# Fitting a minibinder to an aromatic surface

A tryptophan lies amid the aromatic side chains of this site, touched by both helices of a 63-residue minibinder. The target is a reverse transcriptase zinc-binding domain-containing protein from *Brachypodium distachyon*, possibly just one domain of it. All structures and binding effects here are computed, not measured.

Target sequence: MTLKTGDDNHCVLCQLRVLEDWQHLFFSCVFSRRIWAFLQIDWCSGPSIDVVVQRTVISFGHPFLFEVVAFACWHIWKQRNGPIFADVAPSFRSWRVAFVHDLSLLKHRFKPGLVTRFTAWLDSLLYDTCNSTVGLVGFNKLL

Starting binder: MTKKEIKKAQKKSEKEMMEKIFKYILEITKGGKKNNYKKLFDLFDKAVKEQQKWRPELKKAKK

Computed backbone of the complex, before any changes:
């Protein structure tokens, strides 16, 4: 496959001049891997995306993985557009603020039992962040 | 096109893709529909490819 002159197909999030495709942007890029680690989503290895997803659904263990992945990818894509078109540097903090905001709105569409489970999951992410920080720096400091 | 006009067109294209993806997410969240990660990632593949088209135009643009 021939790369175009002007190299408009490299990833801007990792600055390693890797070819940008959806698999790199959302999964292999170090920017995105930090996001999946924060979400406690371990994309299992597999011979195809279908197998990877199947294994990850099982390991994640909650019925809302689809929504979490969709909004995570949505905001990764937005973070990718900022440096190219708006001269805004990519930022894990800005990704996290936007992601949490959208999930807070989305939960109002879940049935009550699912809302409770989703809220507990989101709170566990906040709790782990506080516990992993020396001096118990709150979740707000990471935003 | 000027850089300003290209950034405006890029933002319009971005908004249009945002509306497609958000509509799909809401359809899945409402229930009654199977989630489909292949369709989700196909939408994001299209979103990435669409925005890749604007990079060379921005470089070629008049002031």
């Amino acid at each position: 496959m021939t790369l175009k002159t002007g190299d408009d197909n490299h990833c801007v999030l990792c600055q390693l001049r890797v070819l940008e495709d959806w698999q790199h942007l959302f999964f292999s890029c170090v920017f995105s891997r930090r996001i999946w680690a924060f979400l406690q989503i371990d994309w299992c290895s597999g011979p195809s995306i279908d197998v990877v997803v199947q294994r990850t659904v099982i390991s994640f263990g909650h019925p809302f993985l689809f929504e979490v992945v969709a909004f995570a990818c949505w905001h990764i894509w937005k973070q990718r557009n900022g440096p190219i078109f708006a001269d805004v540097a990519p930022s894990f903090r800005s990704w996290r603020v936007a992601f949490v905001h959208d999930l807070s709105l989305l939960k109002h569409r879940f049935k009550p039992g699912l809302v409770t489970r989703f809220t507990a999951w989101l709170d566990s992410l906040l709790y782990d962040t506080c516990n992993s920080t020396v001096g118990l720096v709150g979740f707000n400091k990471l935003l | 096109m000027t850089k300003k006009e290209i950034k405006k067109a890029q933002k319009k294209s971005e908004k249009e893709m945002m509306e497609k993806i958000f509509k799909y997410i809401l359809e899945i969240t409402k229930g009654g529909k199977k989630n489909n990660y292949k369709k989700l990632f196909d939408l994001f593949d299209k979103a990435v490819k669409e925005q890749q088209k604007w990079r060379p135009e921005l470089k070629k643009a008049k002031k």

Each variant carries mutations in the binder and is compared with its parent, the best design so far.

## The target's aromatic face

Binder Phe41 rests on target Trp22, Phe27, Ile49 and Val69, Asp45 on Trp22, and Gln51 on Trp77. Would Phe41Asp, Asp45Glu and Gln51Asn be expected to raise or lower binding?

Lower it, most likely. The binder shifts, and Asp41 keeps only target Trp22. A carboxylate probably suits this greasy patch poorly.

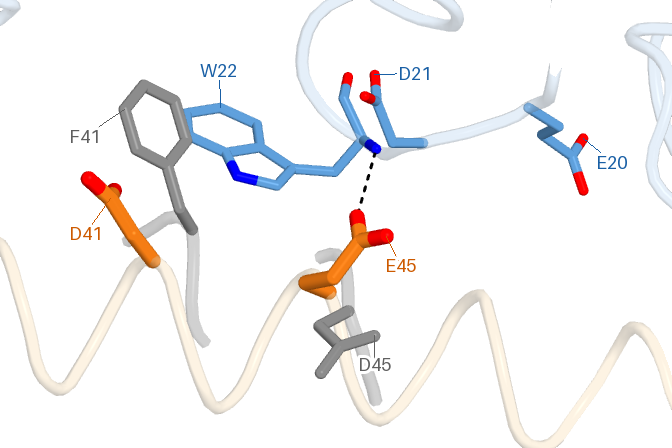
Phe41Asp and Asp45Glu near target Glu20, Asp21 and Trp22, with old side chains gray, new ones orange and target residues blue. Dashes in these pictures mark polar contacts in a single prediction; the description keeps to bonds found in a majority of the models.

Would Gln10Met, Ile28Met and Leu40Arg disrupt binding, given that the old residues touch target Phe85, Phe66, and Phe66 with Ala70, respectively?

Yes, predicted binding falls sharply. Both methionines keep their partners, but Arg40 finds no stable contact, suggesting that lost hydrophobic packing is costly.

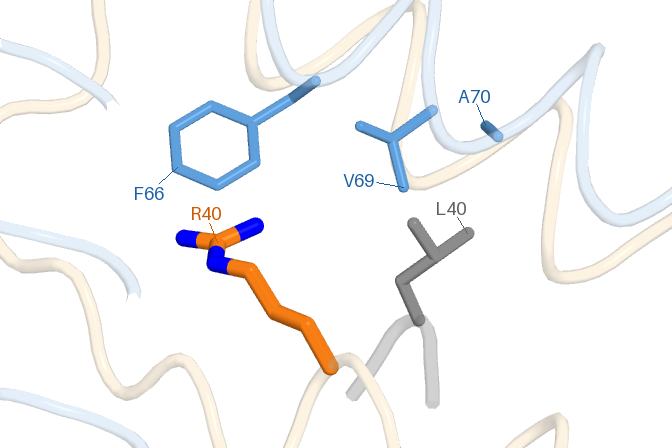
Leu40Arg beside target Phe66, Val69 and Ala70.

Binder Met18 touches target Trp74, Leu26 touches Arg109, Tyr37 lies against Val53, Leu65, Phe66 and Val69, and Gln52 hydrogen-bonds to Glu20. What happens with Met18Leu, Leu26Ser, Tyr37Phe and Gln52His?

Predicted binding goes up, and this variant becomes the parent. Phe37 keeps the packing without tyrosine's hydrogen bond to the target backbone, which seems dispensable, and His52 adds target Asn9. No single mutation can take the credit.

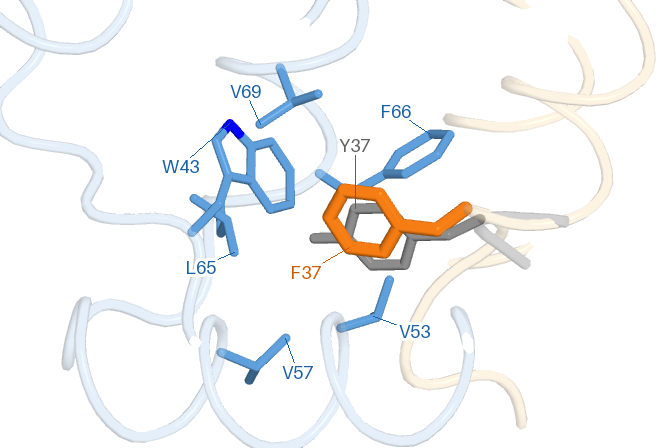
Tyr37Phe among target Val53, Leu65, Phe66 and Val69.

## The target's rim and Trp22 patch

Binder Gln10 meets target Phe85, Phe22 meets Phe71 and Arg109, Asn36 meets Phe66, and Lys62 has no regular partner. Does a variant with Gln10Asn, Phe22Asn, Asn36Gly and Lys62Arg bind more tightly or more loosely?

Neither; it is predicted to bind about as well, so the parent stays. Asn10 and Asn22 hydrogen-bond to target Asn81 and Arg109, respectively, and Arg62 pairs with Asp87. Reduced packing at binder positions 22 and 36 may offset these gains.

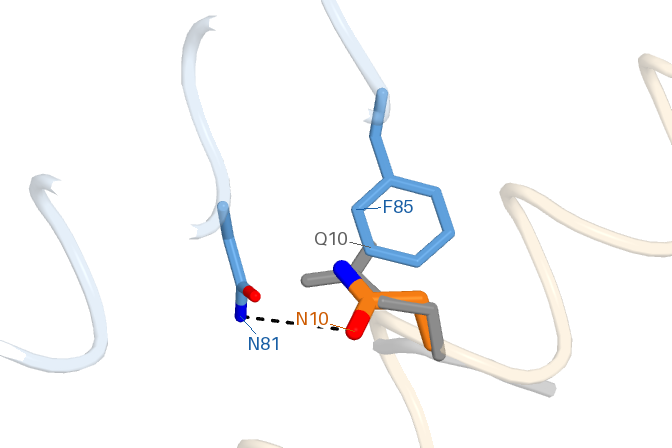
Gln10Asn beside target Asn81 and Phe85.

Binder Tyr24 leans on target Phe66, and Phe41 on Trp22, Phe27 and Ile49. Do Tyr24Thr and Phe41Val, together with Lys62Thr, cost anything?

Yes, a great deal of predicted binding. Val41 no longer reaches target Phe27, so valine may be too small for this patch.

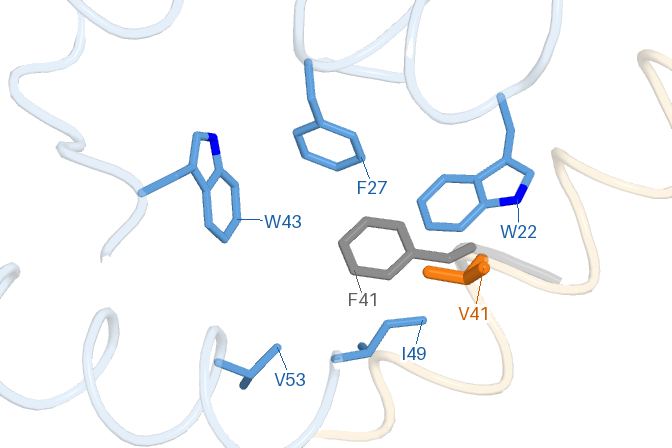
Phe41Val near target Trp22, Phe27 and Ile49.

Binder Asp45 touches target Trp22, Gln51 hydrogen-bonds to Arg80, and Leu58 covers Ile84 and Phe85. With Asp45Met, Gln51Val and Leu58Tyr, would the binder hold on more firmly?

No, far less firmly, by prediction. Val51 cannot make the side-chain hydrogen bond to target Arg80, and Tyr58 loses Ile84. Either could contribute.

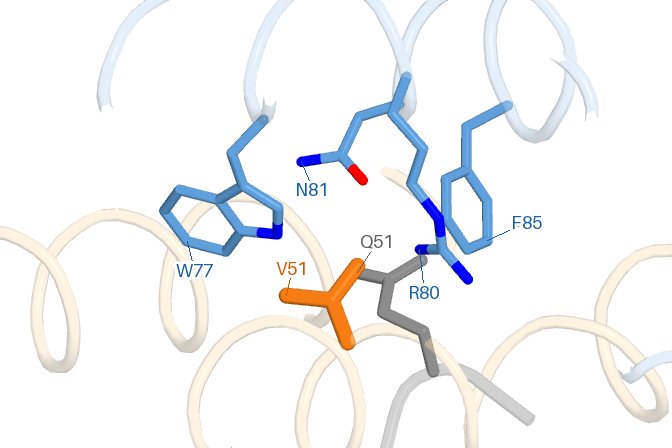
Gln51Val near target Trp77, Arg80 and Phe85.

## Around target Phe66 and Trp74

Binder Met17 touches target Trp77, Leu18 touches Trp74, Phe37 fills the patch around Phe66, and Pro56 grazes Asp8. Should Met17Ser, Leu18Met, Phe37Asn and Pro56Gly raise or lower binding?

Lower it greatly, the prediction says. Ser17 loses its contact, and Asn37 retains only target Val53 while hydrogen-bonding to Asp50, probably a poor trade for a buried ring.

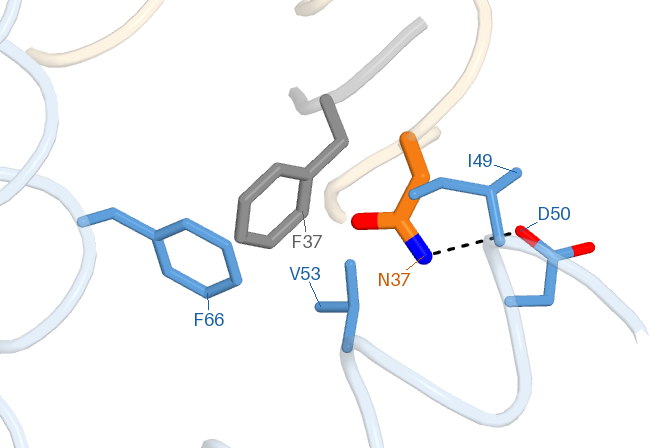
Phe37Asn near target Asp50, Val53 and Phe66.

Binder Glu14 forms a salt bridge with target Lys78 and a hydrogen bond with Asn81, while Tyr24 and Ile25 both touch Phe66. Would Glu14Arg, Tyr24Phe and Ile25Leu disrupt binding?

Yes, severely in the model. Phe24 and Leu25 still lie against the target, but Arg14 loses both polar links. Placing a positive charge near target Lys78 is a likely cause.

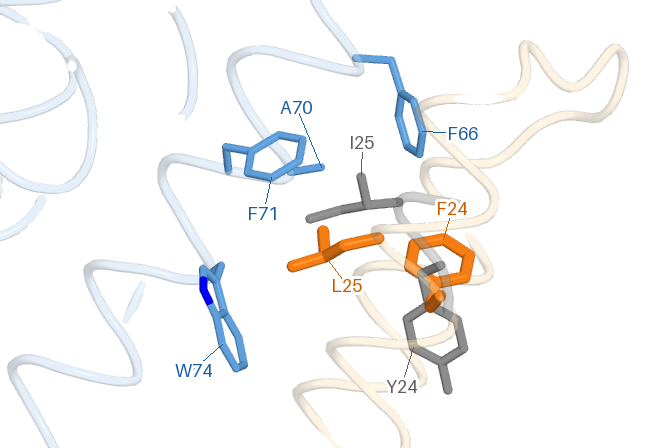
Ile25Leu and Tyr24Phe near target Phe66, Ala70, Phe71 and Trp74.

Binder Ile21 sits on target Trp74, and Val48 on Glu20 and Trp77. What happens with Ile21Met, Val48Phe and Lys62Arg?

Predicted binding goes down. Met21 adds target Ala70 and Phe71, Phe48 adds Asp21, Trp22 and Leu25, and Arg62 stays unpaired. These contacts do not explain the decline.

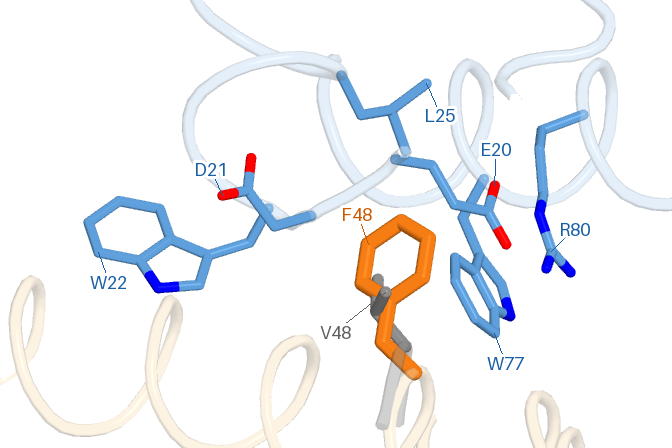
Val48Phe among target Glu20, Asp21, Trp22, Leu25 and Trp77.

Is binding tighter or looser with Ile21Leu, Asn36Asp and Leu58Ile, at positions touching target Trp74, Phe66, and Ile84 with Phe85, respectively?

Looser, as modelled. Leu21 and Ile58 keep their partners, but Asp36 only brushes target Phe66 and binder Lys7 lets go of Phe85, losses that may matter.

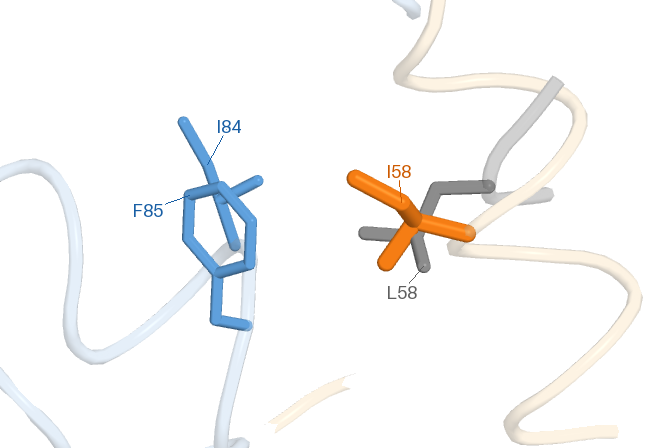
Leu58Ile beside target Ile84 and Phe85.

## The target's acidic loop and Asn81

Binder Ile28 touches target Phe66, His52 hydrogen-bonds to Glu20, and Arg55 engages Glu20 and the His10 backbone. Do Ile28Val, His52Gln and Arg55Gln carry a cost?

Yes, predicted binding weakens. The binder shifts, and Gln55 bonds to the target loop's backbone, which may not repay the lost salt bridge to Glu20.

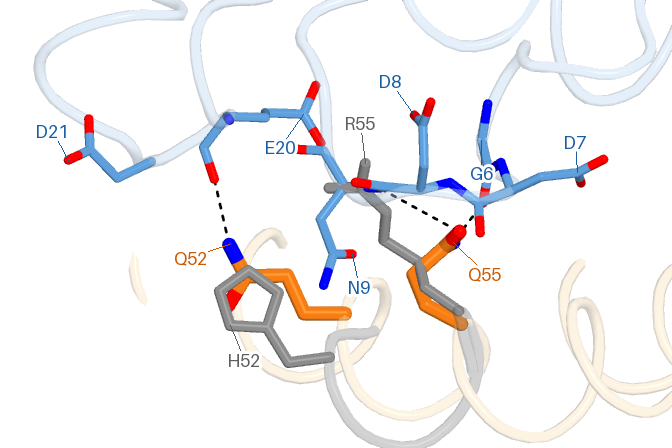
Arg55Gln and His52Gln near target Asp7, Asp8, Asn9 and Glu20.

Would Phe37Leu, Arg55Tyr and Pro56Leu give a firmer hold, replacing the ring beside target Leu65, the charge paired with Glu20 and the proline grazing Asp8?

No, a much weaker one is predicted. Leu37 loses target Leu65, and Tyr55 gives up arginine's polar links, so both packing and charge pairing probably suffer.

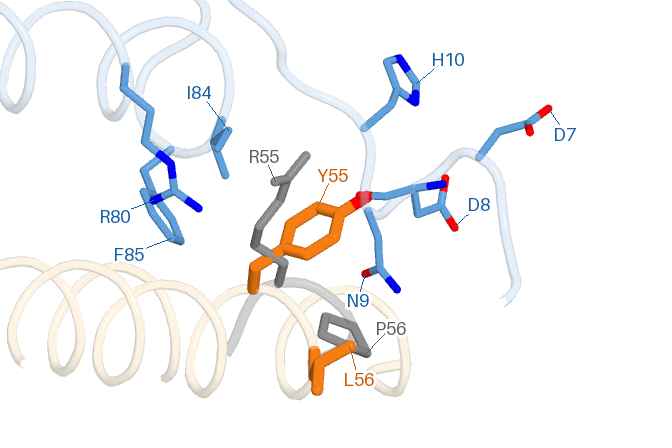
Arg55Tyr and Pro56Leu near target Asp8, His10 and Ile84.

Binder Gln10 touches target Phe85, Phe22 touches Phe71 and Arg109, and Gln51 meets Trp77, Arg80 and Phe85. Would Gln10Asn, Phe22Asn and Gln51Thr be expected to raise or lower binding?

Raise it, most likely, making this the new parent. The asparagines again hydrogen-bond to target Asn81 and Arg109. Thr51 is shaped like valine but has a hydroxyl, and it keeps the bond to Arg80. Threonine may help, though the earlier neutral variant with these asparagines also differs at positions 36 and 62.

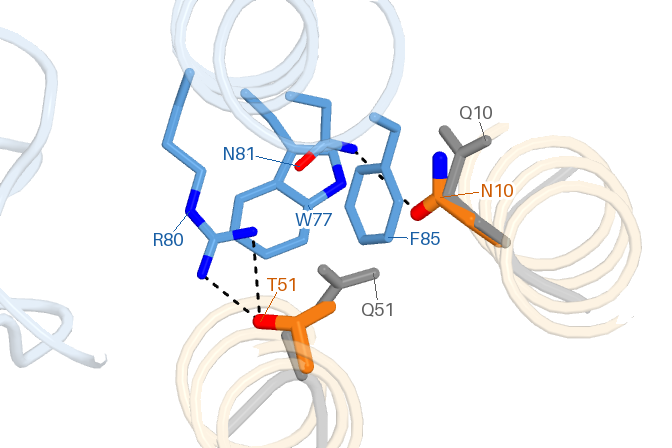
Gln51Thr and Gln10Asn near target Trp77, Arg80, Asn81 and Phe85.

Binder Asn10 contacts target Asn81 and Phe85, Asp45 touches Trp22, and Pro56 skims Asp8 and Asn9. Would Asn10Asp, Asp45Val and Pro56Gln disrupt binding?

Yes, computed binding drops. The mutated positions keep their partners, so the contacts offer no explanation.

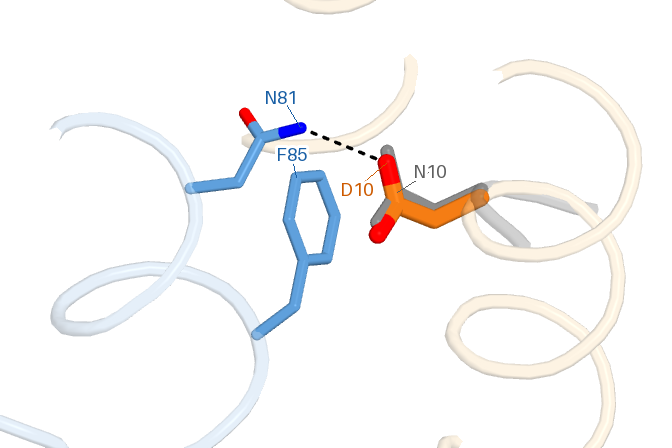
Asn10Asp beside target Asn81 and Phe85.

Binder Lys7 bonds to the backbone of target Phe85, Glu14 engages Lys78 and Asn81, and Ile21 touches Trp74. What becomes of binding with Lys7Pro, Glu14Asp and Ile21Tyr?

It is predicted to fall steeply. Tyr21 gains a hydrogen bond to target Ala70, but Pro7 loses contact and Asp14 hardly reaches Lys78. Aspartate seems too short, and proline may disturb the helix.

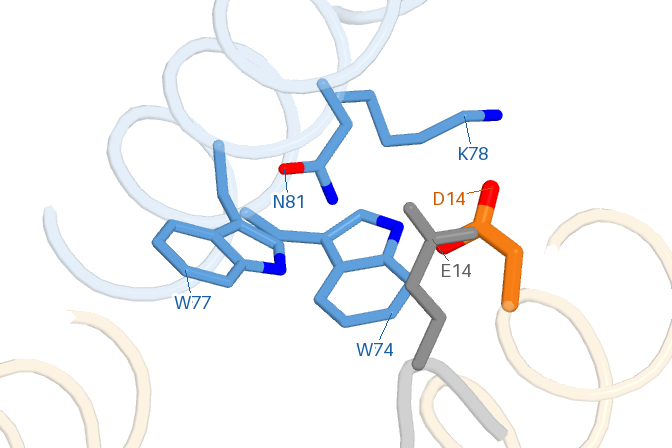
Glu14Asp near target Trp74, Lys78 and Asn81.

## The helical core and its edges

Binder Leu18 lies on target Trp74, Phe37 in the Phe66 patch, and Pro56 near Asp8. Do Leu18Phe, Phe37Met and Pro56Lys tighten or loosen binding?

Neither; predicted binding holds, and the parent stays. Met37 keeps the ring's partners, suggesting that a long nonpolar side chain can stand in for it.

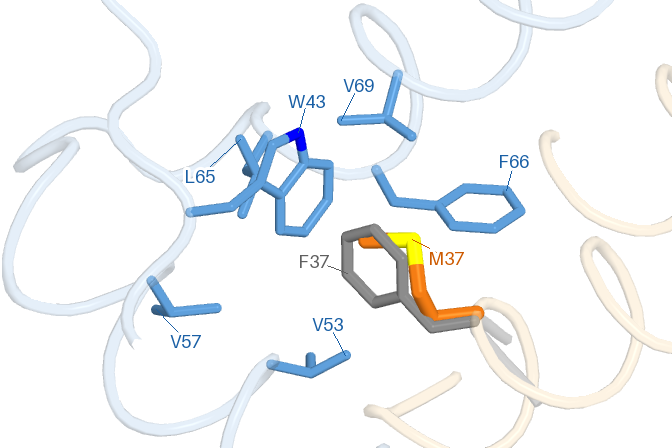
Phe37Met among target Val53, Leu65, Phe66 and Val69.

Binder Asn10 bonds to target Asn81, Met17 touches Trp77, Leu18 touches Trp74, and Lys59 pairs with Asp8. Do Asn10Val, Met17Leu, Leu18Lys and Lys59Leu cost anything?

Yes, modelled binding declines. Lys18 gains a salt bridge to target Asp102, but the lost links to Asn81 and Asp8 perhaps outweigh it.

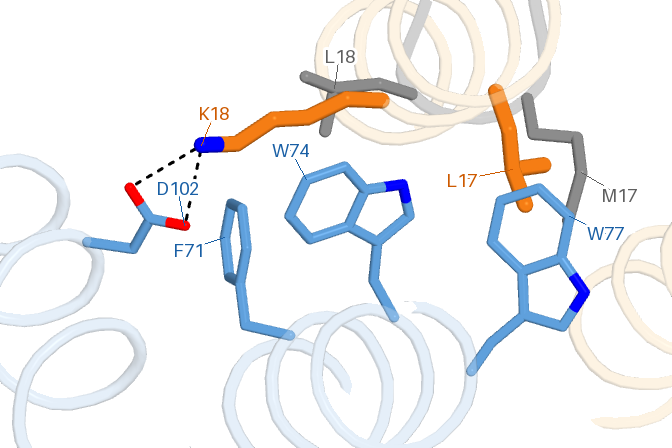
Leu18Lys and Met17Leu near target Trp74, Trp77 and Asp102.

Binder Ile28 touches target Phe66, Val48 meets Glu20 and Trp77, and Pro56 grazes the acidic loop. With Ile28Val, Val48Ile and Pro56Arg, would the binder hold more firmly?

Yes, by prediction, and this variant becomes the parent. Ile48 adds target Asp21, Trp22 and Leu25, while Arg56 forms a salt bridge with Asp8. Either may help. Phe48 reaches the same residues in a losing variant, so reach alone is no guarantee.

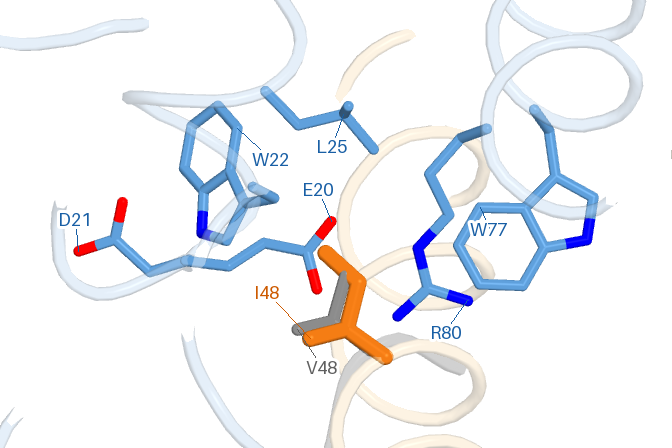
Val48Ile among target Glu20, Asp21, Trp22, Leu25 and Trp77.

Binder Ile21 touches target Trp74, Lys30 brushes Arg109, and Leu40 rests on Phe66 and Ala70. Should Ile21Pro, Lys30His and Leu40Ile raise or lower binding?

A large drop is predicted. His30 hydrogen-bonds to target Arg109, but Ile40 loses most of its packing, and a mid-helix proline probably distorts the binder.

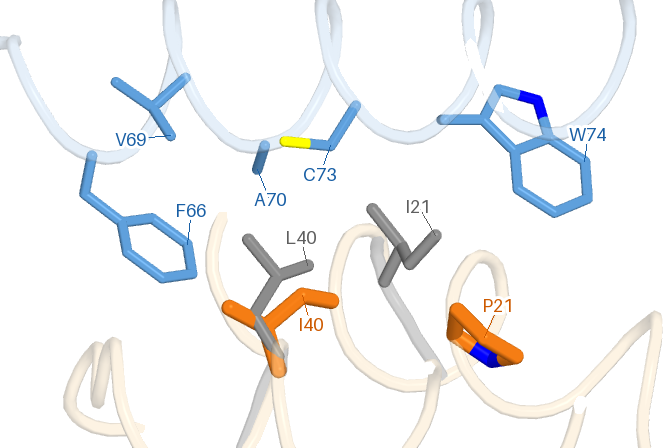
Leu40Ile and Ile21Pro near target Phe66, Ala70 and Trp74.

## The whole interface

The best design carries Gln10Asn, Met18Leu, Phe22Asn, Leu26Ser, Ile28Val, Tyr37Phe, Val48Ile, Gln51Thr, Gln52His and Pro56Arg. It is predicted to bind far better than the starting binder, with a confidently modelled interface.

Final binder: MTKKEIKKANKKSEKEMLEKINKYISEVTKGGKKNNFKKLFDLFDKAIKETHKWRRELKKAKK

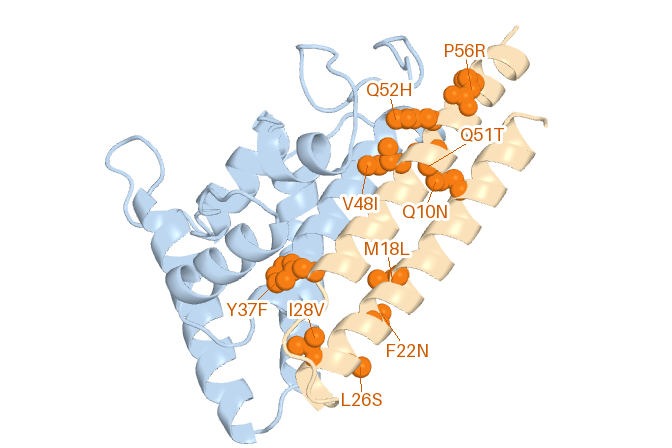
The final complex, with the target pale blue, the binder pale orange and side chains that differ from the start as orange spheres.

What does this target want? The predictions favor a nonpolar core on the binder: phenylalanine or methionine at 37, leucine at 40, phenylalanine at 41 and isoleucine at 21 and 48, alongside the untested Phe44. Around that core, they favor binder Glu14 reaching target Lys78 and Asn81, hydrogen-bonding side chains at 10, 22 and 51, and positive charges at 55, 56 and 59 facing the acidic loop.

They disfavor charged or small residues in the core, shortening Glu14 or reversing its charge, and prolines in the first helix. Because the mutations come in groups, each of these preferences remains an inference.